User: The target is dimethylsulfoniopropionate lyase DddL from Rhodobacterales.
Target sequence: MREELSRIIAANPPITPRAISQKPVTAHFSRALDTGERGSMQGMARALREQRDRLTWEYGYDKVPPALARKYAYCEILGPRGPIAWDRLILGFVLFAPRTTYPQHSHSEIEESYISVSGAWSENNAAVYAPGSLILNRPGDEHRITIGDQEPCLLAYAWAGPADKLSDPKMKFTAGRRQV
Starting binder: MIDFDDLSDEEKYELNKEKFGFIKLILVIFYELDIKANGDFSEEAKKKIKKEYDRLFEEAEKEIKQ

Folding the sequences together gives this model.
């Protein structure tokens, strides 16, 4: 981790201006940040709030089911499509509405990590994860995310893999029931 | 694409400030990943890691403000 961060700092990559955008789910963003700032991840929630007016919220797929499009979005911070360009790692945030099921999905050659910032969620109907949790999904692992009823869920994500896969990730949704 | 050298001094300053804000956020994500991925650290080890991230933050500030 620290070696890659040192590489980013030394390279001093140029900022890439991006169009600011919102999605329906971003109506929950202030509450997710407020909740995060009251908990163990307050430092990350505050740092993200400082950038709140400079974010590009997007879906990242060409085809997103309409019901899901109302319930999630992500913003890339570091990566091929982010404001800070990098080809060795992608970092960003994903926001989910309360009562969301993010369908089972996988991707090849990309390792995915989540850090819980605010809200309660579960993966593959396992134990409930709280703020401060770290979850690792190996390349090819299928996983489904479910969000609790009371609060939106804010996660930080990290993707590691080959540069060509990071620039064009080929994610797959599996057939299944979705919460609307 | 905007050529940075064609920007006014005020425009350069605002872009560099925006860049530093994103770099700070990236640093926080790296720190949390490092702490959580490495398992049980003594309090002394956590303090050393925090100091290293504080140093990296200062280095980033210097590189951007050149």
């Amino acid at each position: 981790m620290r070696e890659e961060l040192s590489r980013i700092i030394a390279a001093n990559p140029p900022i890439t201006p991006r169009a600011i955008s919102q999605k329906p789910v971003t109506a929950h963003f202030s509450r997710a940040l407020d909740t995060g700032e009251r908990g163990s991840m307050q430092g990350m929630a505050r740092a993200l709030r400082e950038q709140r007016d400079r974010l590009t919220w997007e879906y990242g797929y060409d085809k997103v089911p309409p019901a899901l499009a109302r319930k999630y979005a992500y913003c890339e911070i570091l990566g091929p499509r982010g404001p800070i360009a990098w080809d060795r790692l992608i970092l960003g945030f994903v926001l989910f509405a309360p009562r969301t099921t993010y369908p089972q999905h996988s991707h090849s050659e990309i390792e995915e990590s989540y850090i819980s910032v605010s809200g309660a969620w579960s993966e593959n109907n396992a134990a409930v994860y709280a703020p401060g949790s770290l979850i690792l999904n190996r390349p090819g692992d299928e996983h489904r995310i479910t969000i609790g009823d009371q609060e939106p869920c804010l996660l930080a994500y990290a993707w590691a893999g080959p540069a060509d896969k990071l620039s064009d990730p080929k994610m797959k949704f599996t057939a299944g029931r979705r919460q609307v | 694409m905007i050529d940075f050298d064609d920007l006014s001094d005020e425009e350069k300053y605002e872009l560099n400030k925006e860049k530093f804000g994103f770099i700070k956020l990236i640093l926080v994500i790296f720190y949390e990943l490092d702490i959580k991925a490495n398992g049980d650290f003594s309090e002394e080890a956590k303090k050393k890691i925090k100091k290293e991230y504080d140093r990296l933050f200062e280095e980033a500030e210097k590189e951007i403000k050149q």
All structures, and all judgments of whether binding rises, falls or holds, are computed rather than measured.

Binder F22 sits against target I15, Q51, R54, I77, P83 and I84, and binder Y53 against target R2 and L5. What happens to binding with F22L+Y53Q?

Expert: It likely drops sharply, and no reliable bound structure emerges. Losing two aromatic rings may remove too much packing, but their effects can't be separated. The starting binder remains the reference.

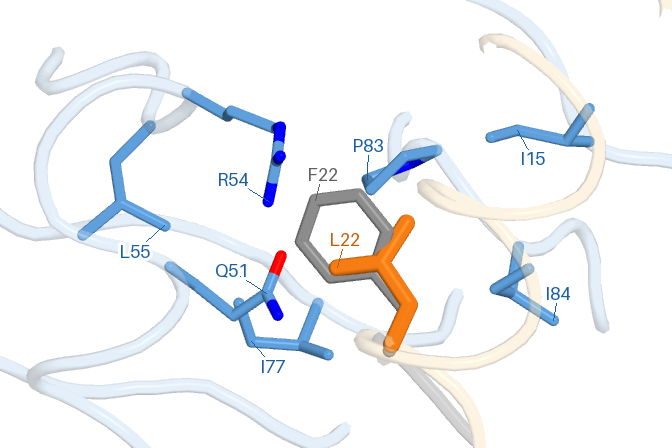
F22L near target Q51, R54, I77 and I84, with the old side chain gray, the new one orange and target residues blue. Each close-up shows one of several predicted models, with close polar atoms joined by dashes; the discussion ignores those that don't recur across predictions.

User: What does F22W alone do to affinity at that same site?

Expert: It raises predicted affinity. W22 keeps the phenylalanine's partners and adds target L55, so the larger ring probably fills this mostly hydrophobic pocket better. This variant becomes the reference.

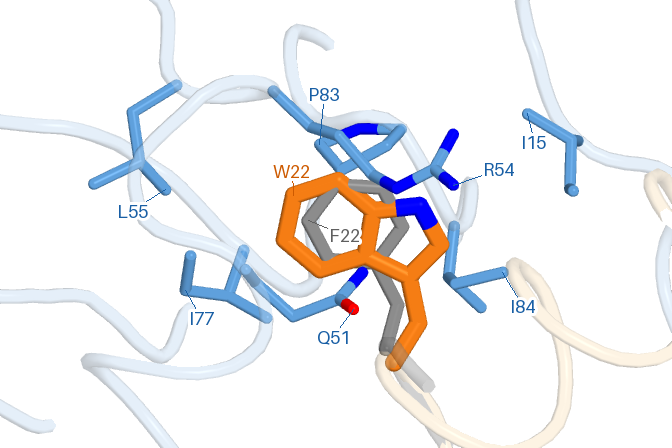
F22W among target Q51, R54, L55, I77 and I84.

User: Which way does binding move with E32Y+L56I+E63S? E32 touches target M41 and M44, L56 touches target R2, L5, S6 and I9, and E63 meets target I9 and hydrogen-bonds with N12 through the backbone.

Expert: Downward, in the prediction. Y32 keeps both methionines, but I56 retains only target L5, and S63 just grazes target N12. A looser fit of the binder's second helix may be responsible.

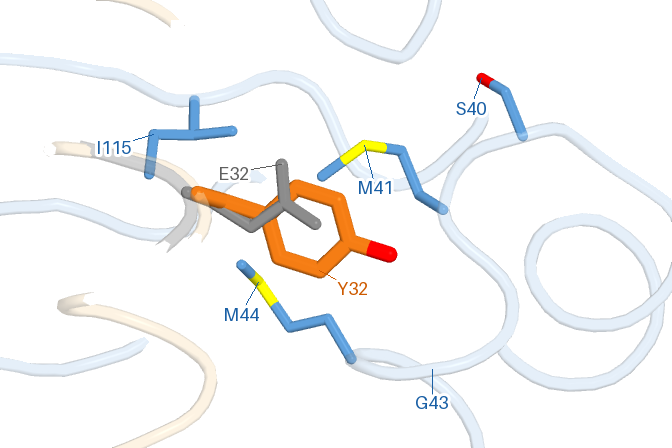
E32Y beside target M41 and M44.

User: Is E63L alone, at that contact with target I9 and N12, likely to make the binder stickier?

Expert: No, likely unchanged. L63 still touches target I9 and keeps the backbone hydrogen bond, suggesting the acid is dispensable. The F22W design remains the reference.

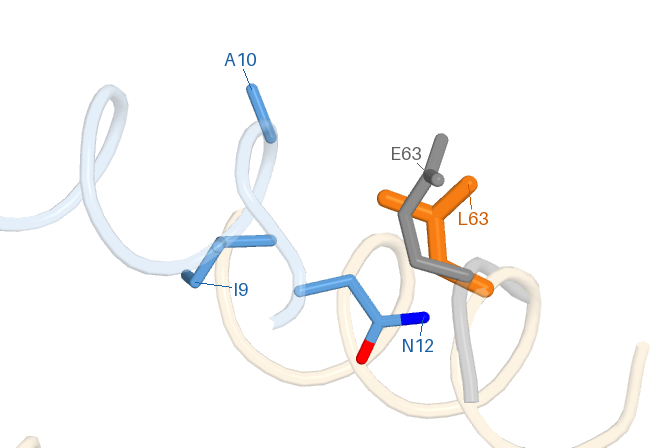
E63L near target I9 and N12.

User: E18 touches target I15 and forms a salt bridge with R54, W22 fills its pocket, and L27 touches target L5. What happens with E18I+W22F+L27A?

Expert: Predicted binding falls steeply. I18 keeps its neighbors but cannot form the salt bridge, F22 loses target I15 and L55, and A27 offers target L5 less surface. These losses may add up.

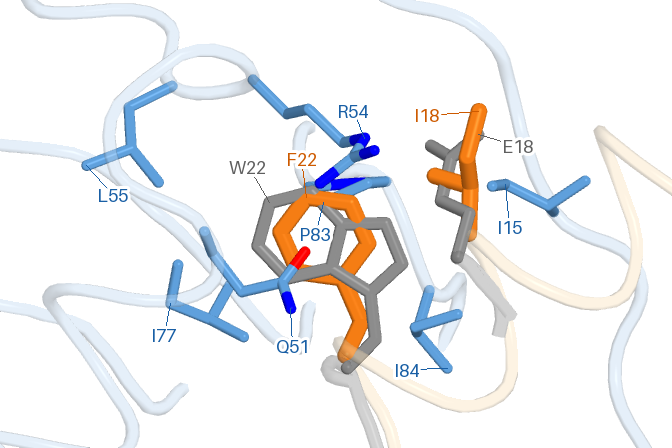
W22F and E18I near target I15, R54 and L55.

User: What does F30L+A60F do to affinity? F30 covers target M1, E4, L5, I8, L89 and L91, while A60 touches target I9.

Expert: It leaves predicted affinity about level, so the reference stands. L30 keeps target M1, L5 and L91, and F60 still touches target I9. Leucine may cover the part of this hydrophobic patch that matters.

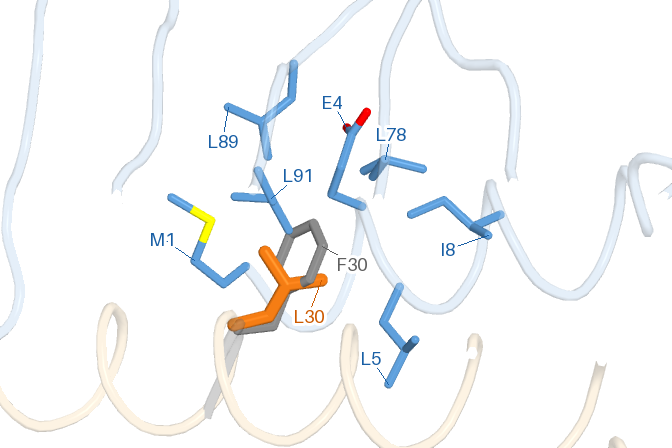
F30L near target M1, L5, I8 and L91.

User: L15 only brushes target I15, and E63 lies against target I9 and N12. Which direction does binding take with L15Y+E63K?

Expert: Upward, as modelled. Y15 packs against target I15 and hydrogen-bonds to its backbone, while K63 trades target I9 for A10 and keeps the bond with N12. Tyrosine's ring and hydroxyl plausibly help, though neither replacement is tested alone. Both enter the reference.

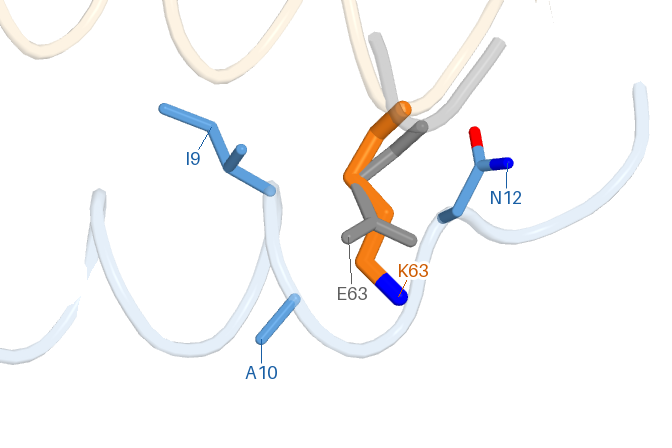
E63K near target I9, A10 and N12.

User: Is W22F+K63I likely to tighten binding? W22's pocket includes target I15 and L55, and K63 touches target A10 and N12.

Expert: No, it likely stays similar, and the reference is kept. F22 loses target I15 and L55, and I63 touches target I9 and N12 without the hydrogen bond. Given tryptophan's earlier gain, the contacts don't explain this; its advantage may depend on context.

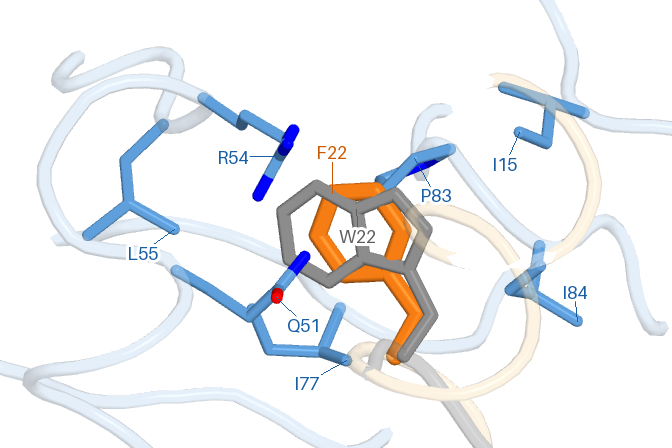
W22F among target I15, R54, L55 and I77.

User: K19 hydrogen-bonds to target N12 and the P13 backbone and touches P14 and I15. Y53 rests on target R2 and L5. What happens with K19F+Y53E?

Expert: Binding is expected to fall a long way. F19 touches target I15 and I84 but makes no hydrogen bonds, and E53 has no lasting contact. Losing either the lysine's polar grip on this loop or the tyrosine's packing could explain it.

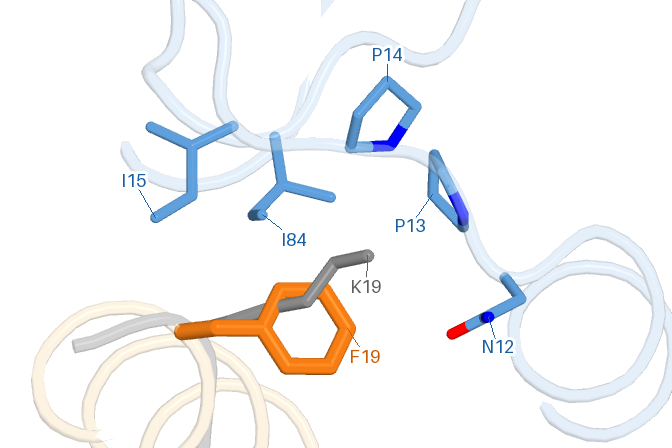
K19F near target N12, P13, I15 and I84.

User: What does E18I+W22F+L27A do to the current reference? The old residues again meet target R54, the pocket and L5, respectively.

Expert: It reduces predicted affinity, though less severely than before. The salt bridge disappears, F22 loses target I15, R54 and L55, and A27 still touches target L5. Since W22F was tolerated alongside K63I, I suspect I18 or A27.

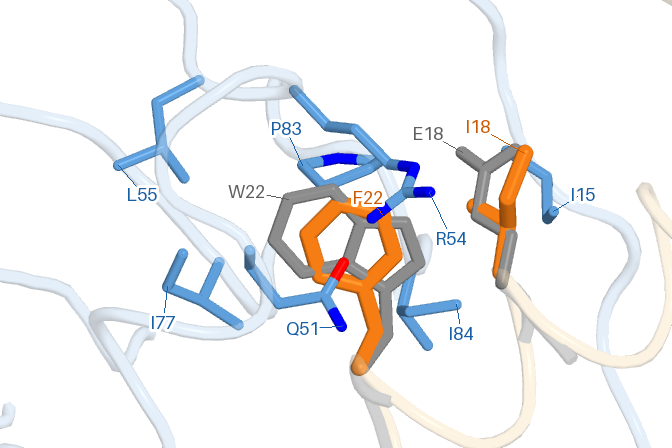
W22F and E18I near target Q51, R54 and I77.

User: L25 nestles against target A47, L48, I77 and F93, and L27 against L5. D34 touches target M1 and pairs with R2. Where does binding go with L25F+L27A+D34L?

Expert: Far down, by prediction. F25 adds target Q51, A27 stays on target L5, and L34 loses the salt bridge and hardly reaches target M1. The lost charge pair, crowding at 25 or thinner packing at 27 could each contribute.

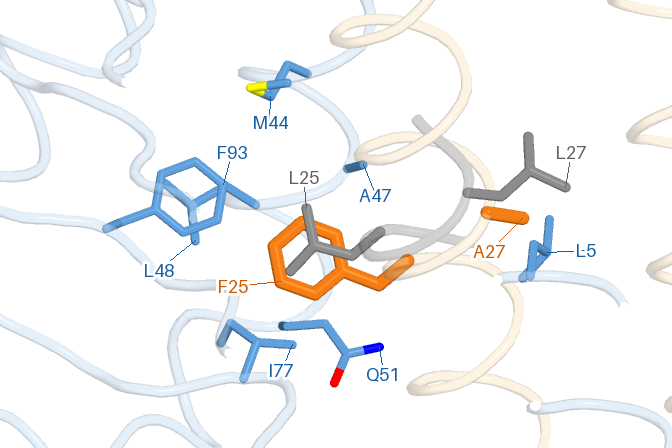
L25F and L27A near target L5, A47, L48 and F93.

User: Is K63M, next to target A10 and N12, likely to make the binder stickier?

Expert: No, likely about the same. M63 preserves both contacts and the backbone hydrogen bond, so the positive charge seems unnecessary. The reference keeps K63.

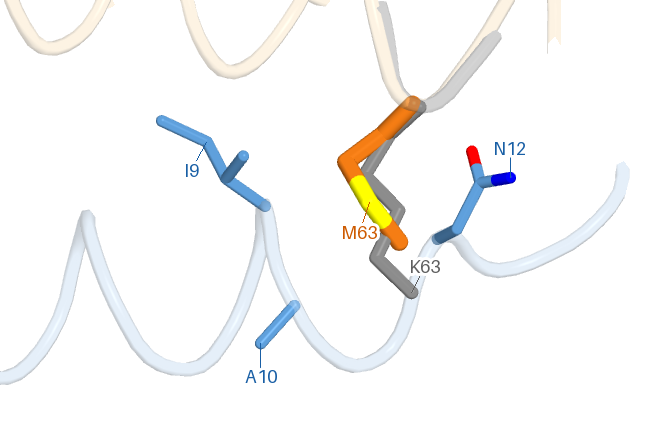
K63M beside target A10 and N12.

User: E59 only skims target I9. What happens with E59R?

Expert: Binding likely stays put, as does the reference. R59 just brushes target S6 and I9, probably too peripheral for the charge reversal to matter.

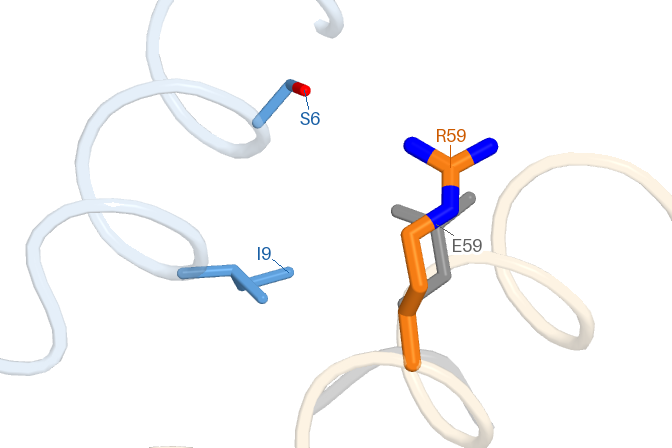
E59R near target S6 and I9.

User: What does E18K+L33Y+D34M do to affinity? E18 and D34 pair with target R54 and R2, and L33 touches target M1 and I115.

Expert: It greatly reduces predicted affinity. Y33 gains hydrogen bonds to target S113 and the A158 backbone, plus packing against L134. But both salt bridges vanish, and M34 makes no stable contact. Those losses may outweigh any gain, or tyrosine may itself fit poorly.

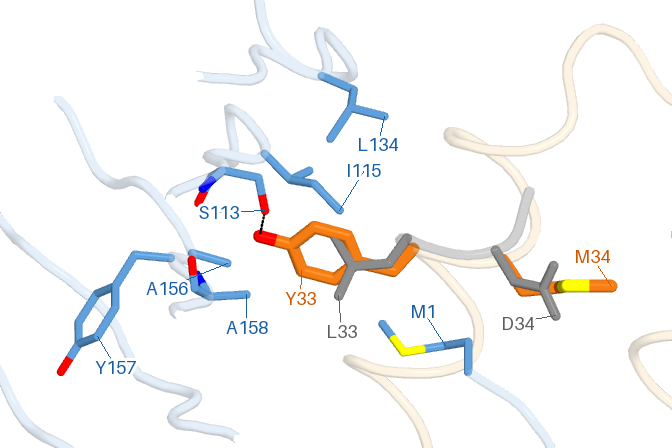
L33Y and D34M near target M1, S113, I115 and A158.

User: K24 forms a salt bridge with target E50, I26 lies against target I77, L78 and I84, and K63 meets target A10 and N12. Which way does K24Q+I26R+K63E move binding?

Expert: Steeply downward, in the model. Q24 loses its partner, E63 scarcely touches target N12, and R26 lies among target L5, I8, L78 and I84. Placing a charge in such hydrophobic surroundings is the likeliest cost, though it isn't tested alone.

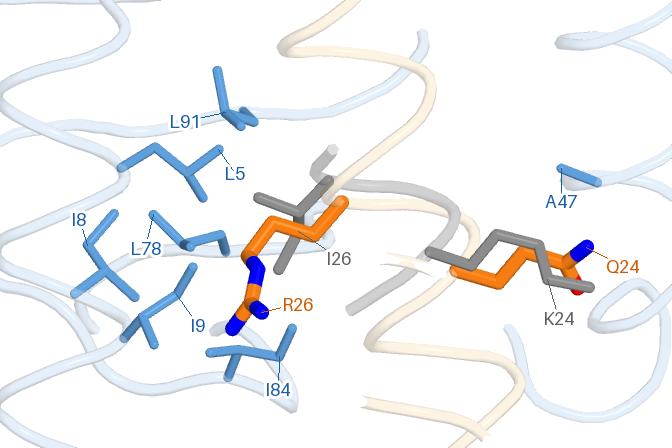
I26R and K24Q near target L5, I8, L78 and I84.

User: Is E18R+A37V likely to strengthen binding? E18 touches target I15 and pairs with R54, while A37 grazes target L134.

Expert: No, it likely holds steady, leaving the reference as it is. R18 keeps its packing but puts a positive charge near target R54, and V37 now packs against target L134. Either that salt bridge matters little or valine compensates.

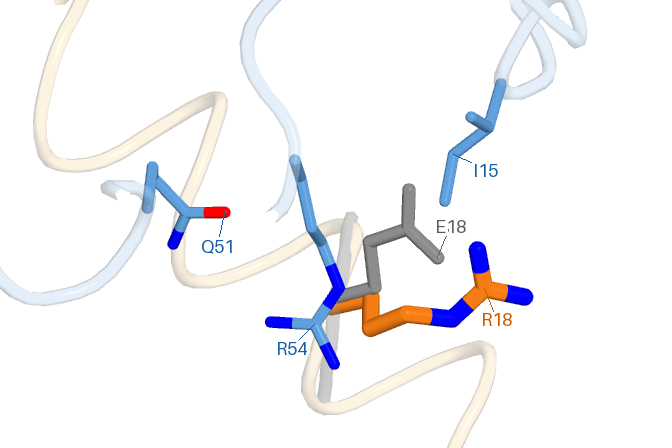
E18R near target I15, Q51 and R54.

User: F20 has no lasting target contact, F30 covers the patch around target L5 and L91, and D34 touches target M1 and pairs with R2. What happens with F20Y+F30L+D34E?

Expert: Binding likely goes up, and this variant becomes the reference. Y20 brushes target N12, L30 keeps target M1, L5 and L91, and E34 packs against target R2 while preserving the salt bridge. Glutamate's longer reach may suit that arginine, but no single replacement can be credited.

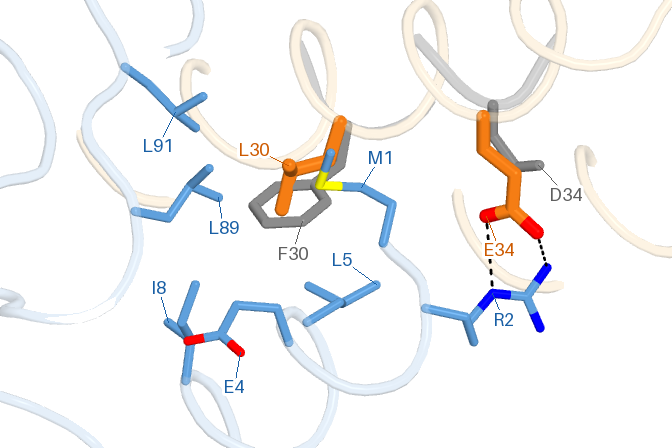
F30L and D34E near target M1, R2, L5 and L91.

User: Which design is best overall, and what does this target want?

Expert: The best carries L15Y+F20Y+F22W+F30L+D34E+E63K. It is predicted to bind far better than the start, with a confidently modelled interface.

Final binder: MIDFDDLSDEEKYEYNKEKYGWIKLILVILYELEIKANGDFSEEAKKKIKKEYDRLFEEAEKKIKQ

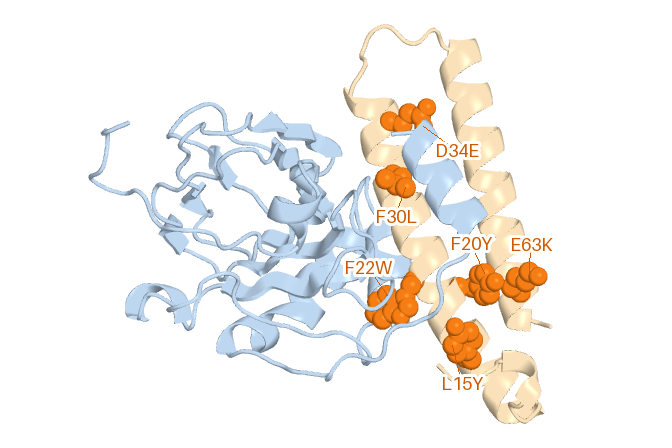
The final complex, with the target pale blue, the binder pale orange and side chains that differ from the start as orange spheres.

The predictions favor a hydrophobic face on the binder's first helix. Position 22 suits an aromatic ring, preferably tryptophan, in the pocket lined by target L55, I77 and I84. Aliphatic residues at 25, 26, 29, 30 and 33 cover target M1, M44, L48, L78, L91, F93 and I115, while L27 and the second helix's Y53 and L56 rest on target L5.

Around that face, they favor tyrosine at 15 for the backbone of target I15, lysine at 19 for target N12 and P13, and an acid at 34 for target R2. The best design also pairs E18 with target R54 and K24 with target E50, although variants lacking either bridge can hold level. Positions 59 and 63 tolerate quite different side chains.

The predictions argue against a charge at 26, losing the acid at 34 or the lysine at 19, shrinking L27 and replacing Y53. Each of these warnings is an inference from replacements made in combination.